# Fitting a minibinder to SecA

How can a small protein cover a greasy sheet, satisfy the backbone along its edge and accommodate the charges around it? That was the problem posed by this site on preprotein translocase subunit SecA from Chloroflexi bacterium ADurb.Bin360.

The target sequence, possibly one domain of the protein: MNLYLVYFGEVDPELGDLETRFIQLLAPKNGVPVGKYAILESYCADPACDCRRVMLSVVEESRPTVNLASISYAFDADDPEPGPYLDTLNPQSQYAQGLLELVTQWVLSDSAYLARLERHYALTKQAAADPTHPAYAVLRESFTDDLDEYLESPLGTQARRAISRTKIGRNAPCPCGSGKKYKVCCGRGN

The starting 65-residue binder: QSSFFFGSSEERERFRRRIQRLFRRAREDVERNPEVFLRVARKNGYVVFNLSPDELAELRARLAR

Folding the sequences together gives this model.
């Protein structure tokens, strides 16, 4: 998982299976090896946050828990930095720049796909605001953790290290592009 | 190599299984439409898939010319 967002497959497993985009490379391109890549979607689970942004995470079929790239993108034309760009607050593999280029060219160029992302964003916000939604408990769990405090503790760093060694300051700009500090935006409850 | 962050081994295993299922379902879709994806693959050297029904219909129309 990305450290600060909820994977859409946790929000709606069936739509996650049906509406996740893939690229299969038949020859190496932009330094990215031959392989099949899923473009996973994560969204901010704070129902009060109006970020209108997706974090795309790229995984390769043979290593489903290895994040190859974290790409941030905003649906909002008025966003000052809509992207797409490699998120500076999450770790990136040696393939991340090449993957950014391919996803930009072949996936984010599709207006029907962009509309799909915005719909999935809205579904995530609806689920986070609805105590009767099946995913509500998972989304609320993401808000009850003090992520900055946990990541700074020796036990949290050691026991939960499966991703980056990059730390994210509580007062750092939020990666969603809202203009708020991380701790009061996408970092709330994470 | 970067990895996703997981709070427990249960969370990691649940995520792994979801992603493996995701890739299995995508493979089944390609196998049901091999002629479409083979023609695109020969032309482009890559394939984008898990397309919507409208996107598939448009792609088929282009390939039928």
């Amino acid at each position: 998982m990305n450290l600060y967002l909820v994977y859409f497959g946790e929000v709606d497993p069936e739509l996650g299976d049906l509406e996740t985009r893939f690229i299969q490379l038949l020859a190496p391109k932009n330094g990215v090896p031959v392989g099949k890549y899923a473009i996973l979607e994560s969204y901010c689970a704070d129902p009060a946050c109006d970020c209108r942004r997706v974090m795309l995470s790229v995984v390769e079929e043979s290593r489903p828990t290895v994040n190859l790239a974290s790409i941030s993108y905003a649906f909002d034309a008025d966003d000052p930095e809509p992207g797409p760009y490699l998120d500076t607050l999450n770790p990136q593999s040696q393939y991340a720049q090449g993957l950014l280029e391919l996803v930009t060219q072949w996936v984010l160029s599709d207006s029907a796909y962009l509309a799909r992302l915005e719909r999935h964003y809205a579904l995530t916000k609806q689920a986070a605001a609805d105590p009767t939604h099946p995913a509500y408990a998972v989304l609320r769990e993401s808000f009850t953790d003090d992520l900055d405090e946990y990541l700074e503790s020796p036990l949290g760093t050691q026991a939960r290290r499966a991703i980056s060694r990059t730390k994210i300051g509580r007062n750092a700009p939020c990666p969603c592009g809202s203009g708020k500090k991380y701790k009061v935006c996408c970092g709330r409850g994470n | 190599q970067s990895s996703f962050f997981f709070g427990s081994s249960e969370e990691r295993e649940r995520f792994r299984r979801r992603i493996q299922r995701l890739f299995r379902r995508a493979r089944e879709d390609v196998e049901r439409n091999p002629e479409v994806f083979l023609r695109v693959a020969r032309k482009n050297g890559y394939v984008v898939f898990n397309l919507s029904p409208d996107e598939l219909a448009e792609l088929r129309a282009r390939l039928a010319r």

The binder's first helix lay across target Tyr7, Phe22 and Leu40, its strand paired with target Phe22 and Gln24, and its opening loop ran beside target Thr65 and Asn67. Each design changed the best one so far, the incumbent. All structures and outcomes were computed predictions, and nothing was measured in a laboratory.

## Design 1: F4M and R14E

Binder Phe4 rested on a patch including target Met1, Val59 and Thr65, while binder Arg14 formed a salt bridge with target Glu10. With both replaced, the modelled interaction was about as strong as before. Methionine covered less but gained a backbone hydrogen bond to target Thr65, and the bridge disappeared. Neither original side chain seemed essential, though the start remained the incumbent.

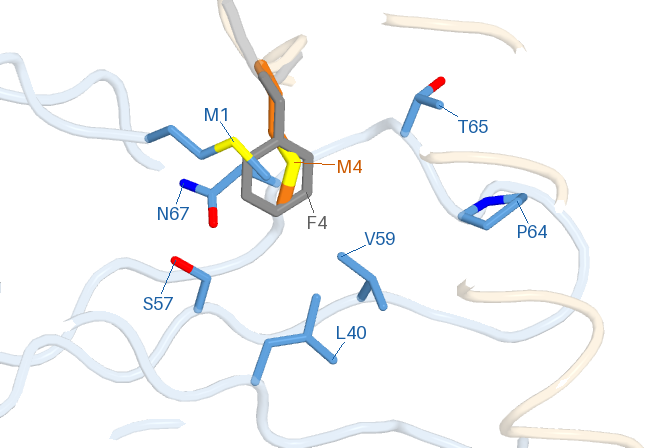
F4M near target Val59, Thr65 and Asn67, with the old side chain gray, the new one orange and target residues blue. Dashes in these pictures mark polar contacts in a single prediction; the text follows the consensus of the predictions, so the two can differ.

## Design 2: Q1R, E11I, F15R and E55Q

Binder Gln1 touched target Val66, Glu11 had no steady partner, Phe15 covered target Tyr7 and Leu40, and Glu55 paired with target Arg21 and Arg116. The modelled interaction weakened. The binder shifted, its Arg15 reaching target Glu10 and Asp146 and its Ile11 meeting target Ser142. New salt bridges perhaps could not replace aromatic packing, although no change was isolated.

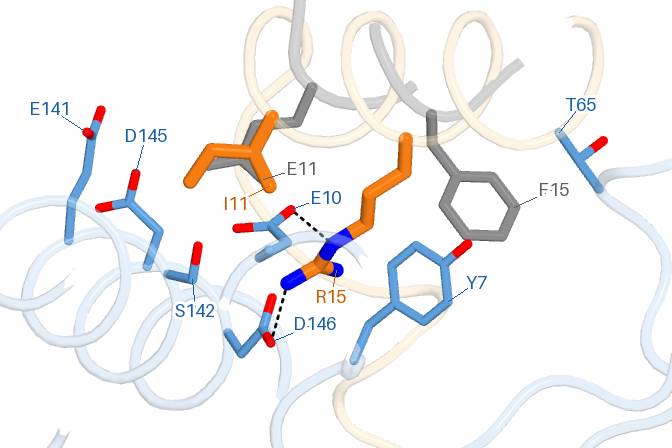
F15R and E11I among target Tyr7, Glu10, Ser142 and Asp146.

## Design 3: Q1H, R27V, F49L and L51F

Besides Gln1, this design changed binder Arg27, paired with target Glu61; Phe49, against target Phe22, Gln24 and Lys36; and Leu51, against target Arg21. Predicted strength held level. Binder Leu49 preserved the backbone pairing, while the other newcomers only grazed the target. Losing the Glu61 bridge may have been offset by less repulsion from target Lys36.

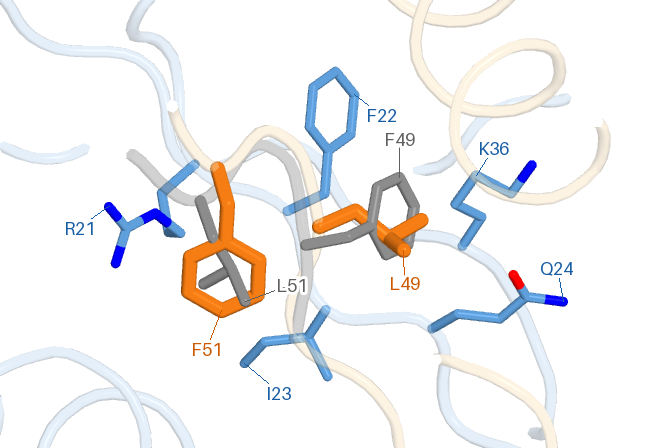
F49L and L51F beside target Arg21, Phe22 and Lys36.

## Design 4: Q1R and Y46W

Binder Gln1 lay on target Val66, and binder Tyr46 leaned against target Leu25 and Trp106, hydrogen bonding to the latter. The changes made little difference to the modelled interaction. Tryptophan kept both packing partners without the hydrogen bond, suggesting that a large ring could suffice.

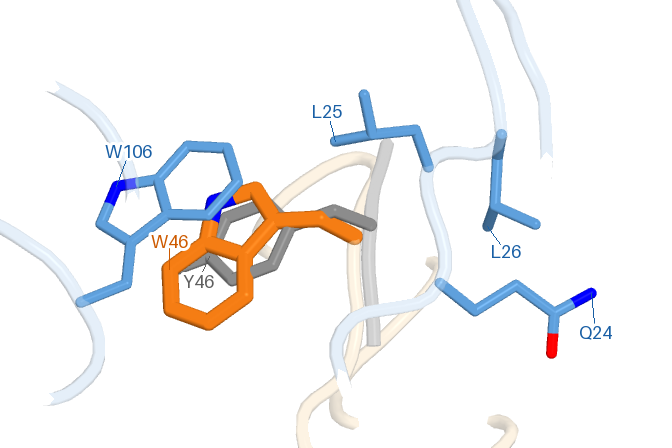
Y46W beside target Leu25 and Trp106.

## Design 5: Q1M

Here binder Gln1, the neighbour of target Val66, changed alone. The modelled interaction was essentially unchanged. Methionine merely brushed target Arg63 and Val66, so this terminal side chain probably contributed little.

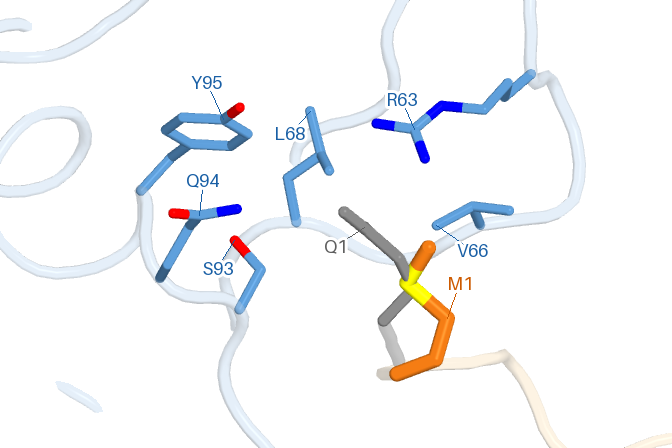
Q1M near target Arg63 and Val66.

## Design 6: F5Q, R25Y, Y46M and N50Y

Binder Phe5 shared a backbone hydrogen bond with target Met1, Arg25 paired with target Asp17, Tyr46 met target Trp106, and Asn50 bonded to the target backbone at Asp17 and Thr20. Replacing them made the modelled interaction weaker. Binder Tyr50 found no steady partner and the others made only glancing contact, so the cost may have been shared.

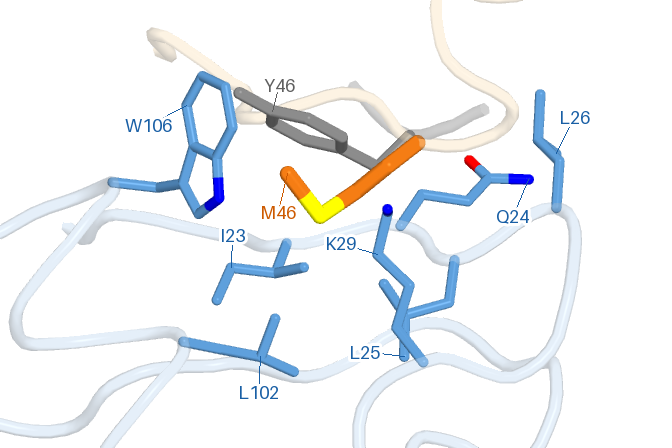
Y46M among target Ile23, Leu25 and Trp106.

## Design 7: F15M and L22W

Both changes fell on the binder's first helix, where Phe15 covered target Tyr7 and Leu40, and Leu22 sat against target Asp17, Thr20 and Phe22. The modelled interaction became far weaker. The binder could not be placed reliably, leaving no contacts to interpret. Crowding by tryptophan and loss of the phenyl ring were both plausible causes.

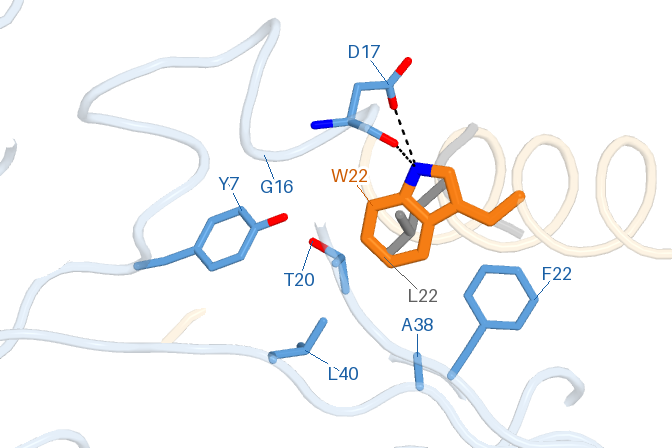
L22W with target Asp17, Thr20 and Phe22.

## Design 8: G7R

Binder Gly7, in the opening loop, had no lasting contact with the target. With arginine there, the modelled interaction got stronger, and this design became the incumbent. The new side chain hydrogen bonded to the backbone of target Glu141. This lone change earned the credit, probably by reaching a surface that glycine could not.

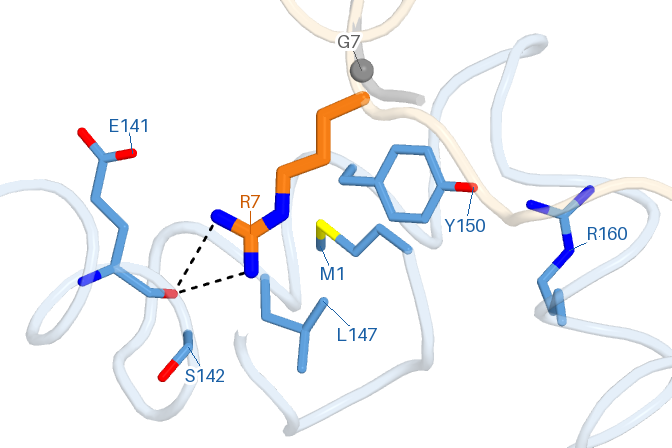
G7R near target Glu141 and Ser142.

## Design 9: S2A and R7G

In the new incumbent, binder Ser2 bonded to the backbones of target Asn67 and Gln92, while Arg7 reached target Glu141. A weaker modelled interaction followed. Alanine still touched target Pro91 and Gln92, but those hydrogen bonds were gone at both positions. Undoing the arginine could explain the decline, leaving alanine's share uncertain.

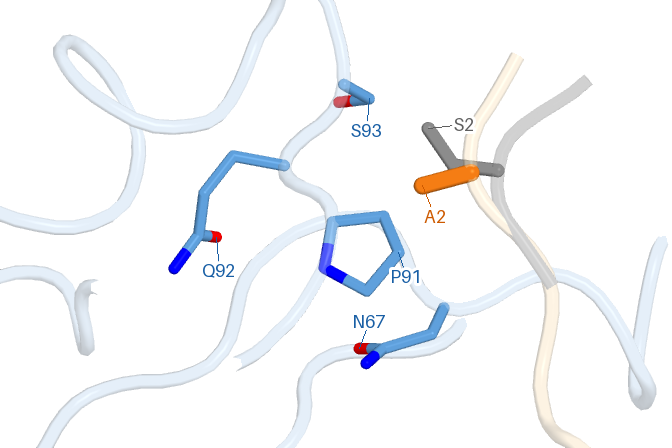
S2A beside target Asn67, Pro91 and Gln92.

## Design 10: R18Q and Y46F

Binder Arg18 paired with target Glu10 and bonded to the backbone of target Gly9, and binder Tyr46 hydrogen bonded to target Trp106. The modelled interaction lost strength. Glutamine offered Glu10 only a neutral hydrogen bond, while phenylalanine kept the packing. Since Y46W had shed the tyrosine's bond harmlessly, the missing arginine seemed the likelier cause.

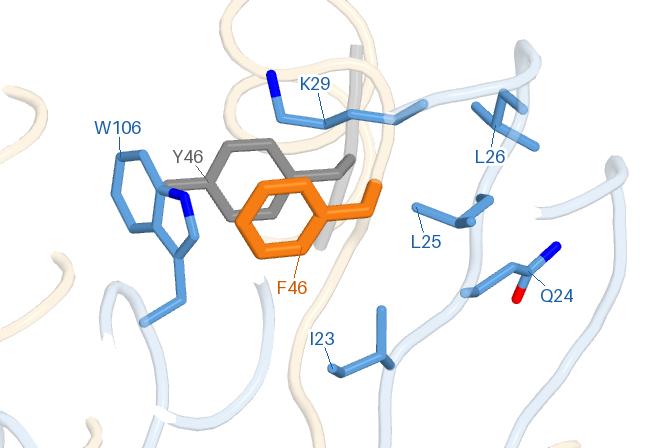
Y46F among target Ile23, Leu25 and Trp106.

## Design 11: F5I and L22V

Binder Phe5 now touched target Pro91 and Gln158 as well as Met1, and binder Leu22 still met target Asp17, Thr20 and Phe22. Predicted strength hardly moved. Isoleucine retained the backbone bond to target Met1, and valine kept only target Thr20. A smaller nonpolar residue apparently served at either position.

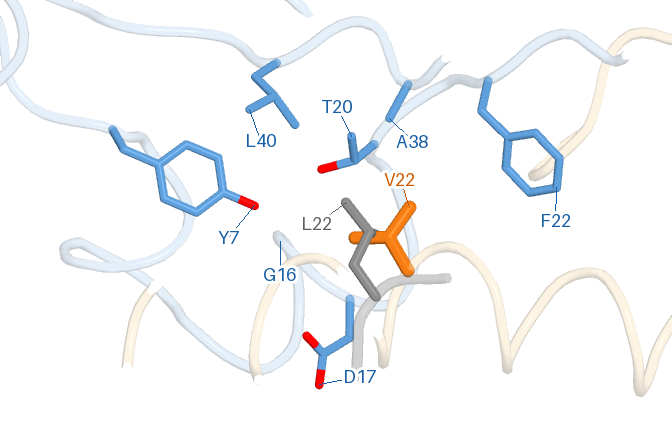
L22V near target Asp17, Thr20 and Phe22.

## Design 12: Y46I and N50V

At opposite ends of the binder's strand, Tyr46 met target Leu25 and Trp106, and Asn50 bonded to the target backbone at Asp17 and Thr20. This pair of changes weakened the modelled interaction. Isoleucine lost Trp106, while valine touched target Phe22 but lacked an amide for hydrogen bonding. Either loss could have been responsible.

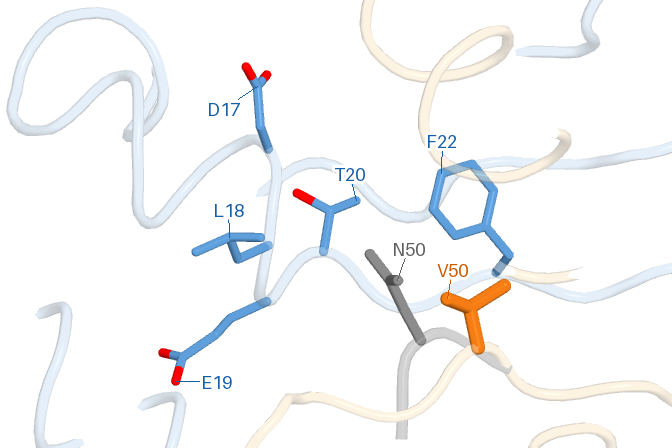
N50V beside target Asp17, Thr20 and Phe22.

## Design 13: F5P and L51T

Binder Phe5 held target Met1 through its backbone, and binder Leu51 rested on target Arg21. The modelled interaction strengthened, and both changes joined Arg7 in the incumbent. Proline had no steady contact, but threonine bonded to the target backbone at Asp17 and Leu18, and binder Arg7 paired with target Asp145. New polar contacts, a stiffer loop or both may have helped.

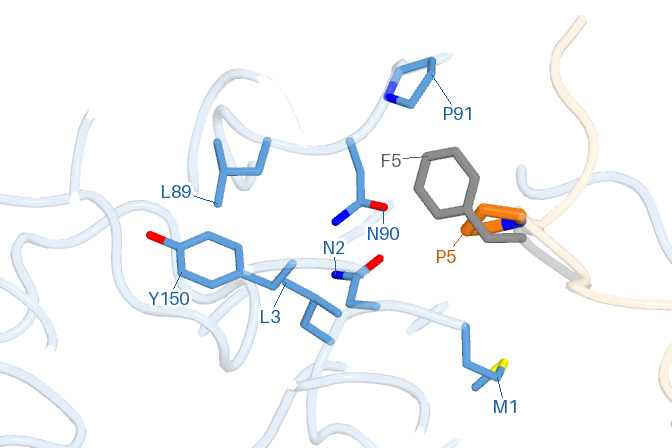
F5P near target Met1, Leu3 and Pro91.

## Design 14: S2N and F49T

Binder Ser2 paired backbones with target Asn67, while binder Phe49 both paired with target Phe22 and pressed against it. The modelled interaction came out much weaker. Both pairings survived, and asparagine added a bond to target Gln92, but threonine lost the packing on Phe22. Because leucine had been tolerated at 49, lost nonpolar bulk was a likely explanation.

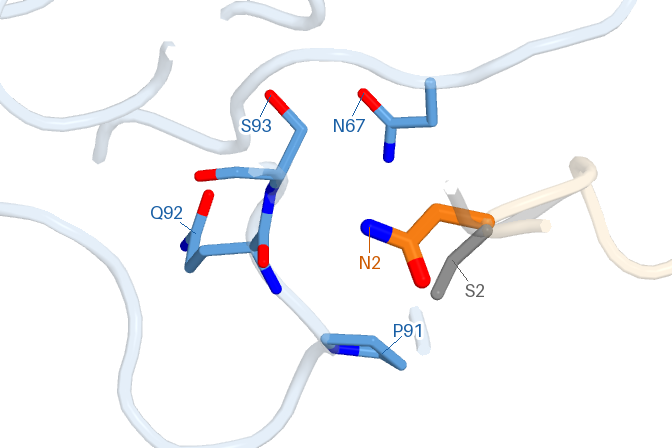
S2N beside target Asn67, Pro91 and Gln92.

## Design 15: R21H, L22K, R25I and Y46M

Binder Arg21, Leu22 and Arg25 surrounded target Asp17, the first through a salt bridge, and binder Tyr46 lay on target Leu25 and Trp106. Predicted strength fell sharply. Lysine took over the bridge and methionine kept its packing partners, but the helix lost contacts with target Tyr7, Gly9 and Glu10. A charge beside nonpolar target Leu40 may have unsettled it, as may losing both arginines.

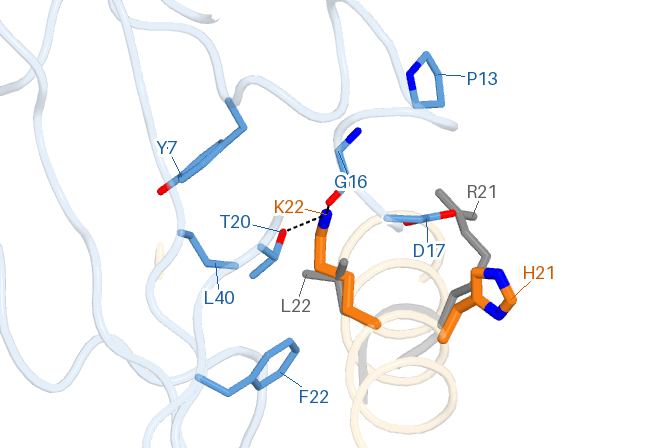
L22K and R21H among target Gly16, Asp17, Thr20 and Leu40.

## Design 16: F4N and E11R

Binder Phe4 covered target Ser57, Val59, Thr65 and Asn67, whereas binder Glu11 had no regular partner. The modelled interaction stayed about the same. Asparagine disengaged and neighbouring loop contacts vanished, but arginine formed salt bridges with target Asp146 and Glu149. Gain and loss may have cancelled.

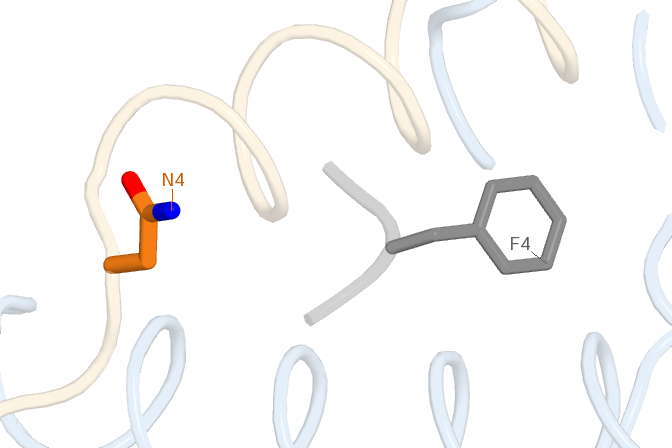
F4N, with the old binder laid onto the new pose and no target residue near enough to draw.

## Design 17: Q1F, R12P, V47M and F49Y

Binder Gln1 touched target Arg63 and Val66, Arg12 touched target Thr65, and Val47 and Phe49 paired with target Gln24 and Phe22. The result was a weaker modelled interaction. The strand stayed paired, but proline lost contact and the opening loop lost bonds to target Thr65 and Asn67. Proline, lacking a backbone amide hydrogen, possibly disturbed the helix and adjoining loop.

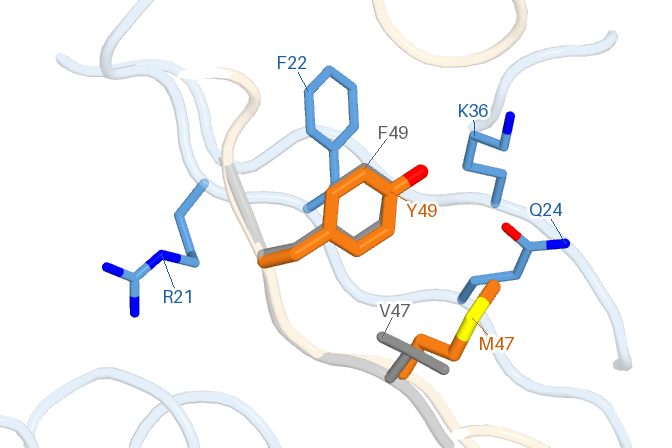
F49Y and V47M beside target Phe22, Gln24 and Lys36.

## Design 18: S2N, V30I, V47L and E55D

Binder Ser2 and Val47 paired backbones with target Asn67 and Gln24, binder Val30 had no steady contact, and Glu55 only skimmed target Arg21. The modelled interaction grew stronger, and all four changes were kept. Asparagine bonded to the backbone of target Gln92, leucine packed against Gln24, aspartate bridged to target Arg21, and isoleucine made faint contact. Several small gains may have added up. Asparagine's presence here also pointed to F49T as the trouble in design 14.

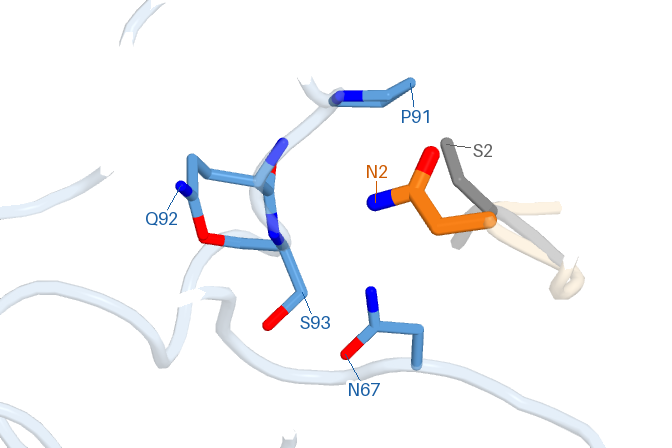
S2N with target Asn67, Pro91, Gln92 and Ser93.

## S2N, F5P, G7R, V30I, V47L, L51T and E55D together

Design 18 was the best overall, with a confidently predicted interface and a modelled interaction far stronger than at the start.

Its sequence: QNSFPFRSSEERERFRRRIQRLFRRAREDIERNPEVFLRVARKNGYLVFNTSPDDLAELRARLAR

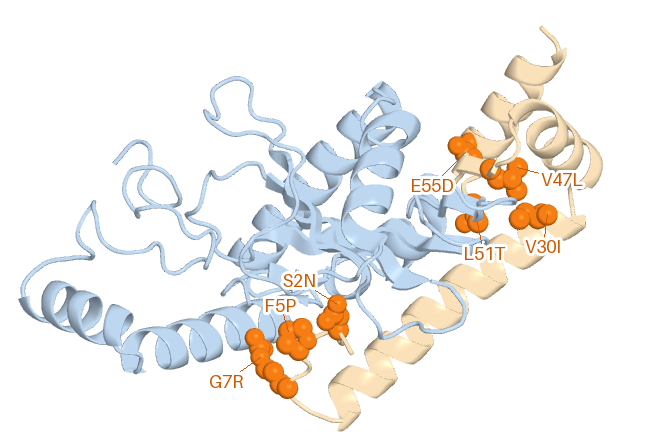
The final complex, with the target pale blue, the binder pale orange and side chains that differ from the start as orange spheres.

So what did this target want? On the binder's helix, the predictions favored a nonpolar face: Phe15 and Ile19 over target Tyr7 and Leu40, a modest aliphatic residue at 22, and Phe23 against target Phe22, although positions 19 and 23 were never varied. Around that face, binder Arg18, Arg21 and Arg25 met the acidic target residues Glu10 and Asp17.

Along the binder's strand, they favored backbone pairing supported by tyrosine or tryptophan at 46 and nonpolar bulk at 47 and 49. At the margins they favored polar reach, most clearly from binder Arg7, with Asn2, Thr51 and Asp55 supported only in combination with other changes.

The predictions argued against charge or great bulk at binder position 22, giving up the ring at 15 or 46, removing Arg18 or Asn50, threonine at 49 and proline at 12. Each of those cautions came from designs with several changes, and so remained an inference.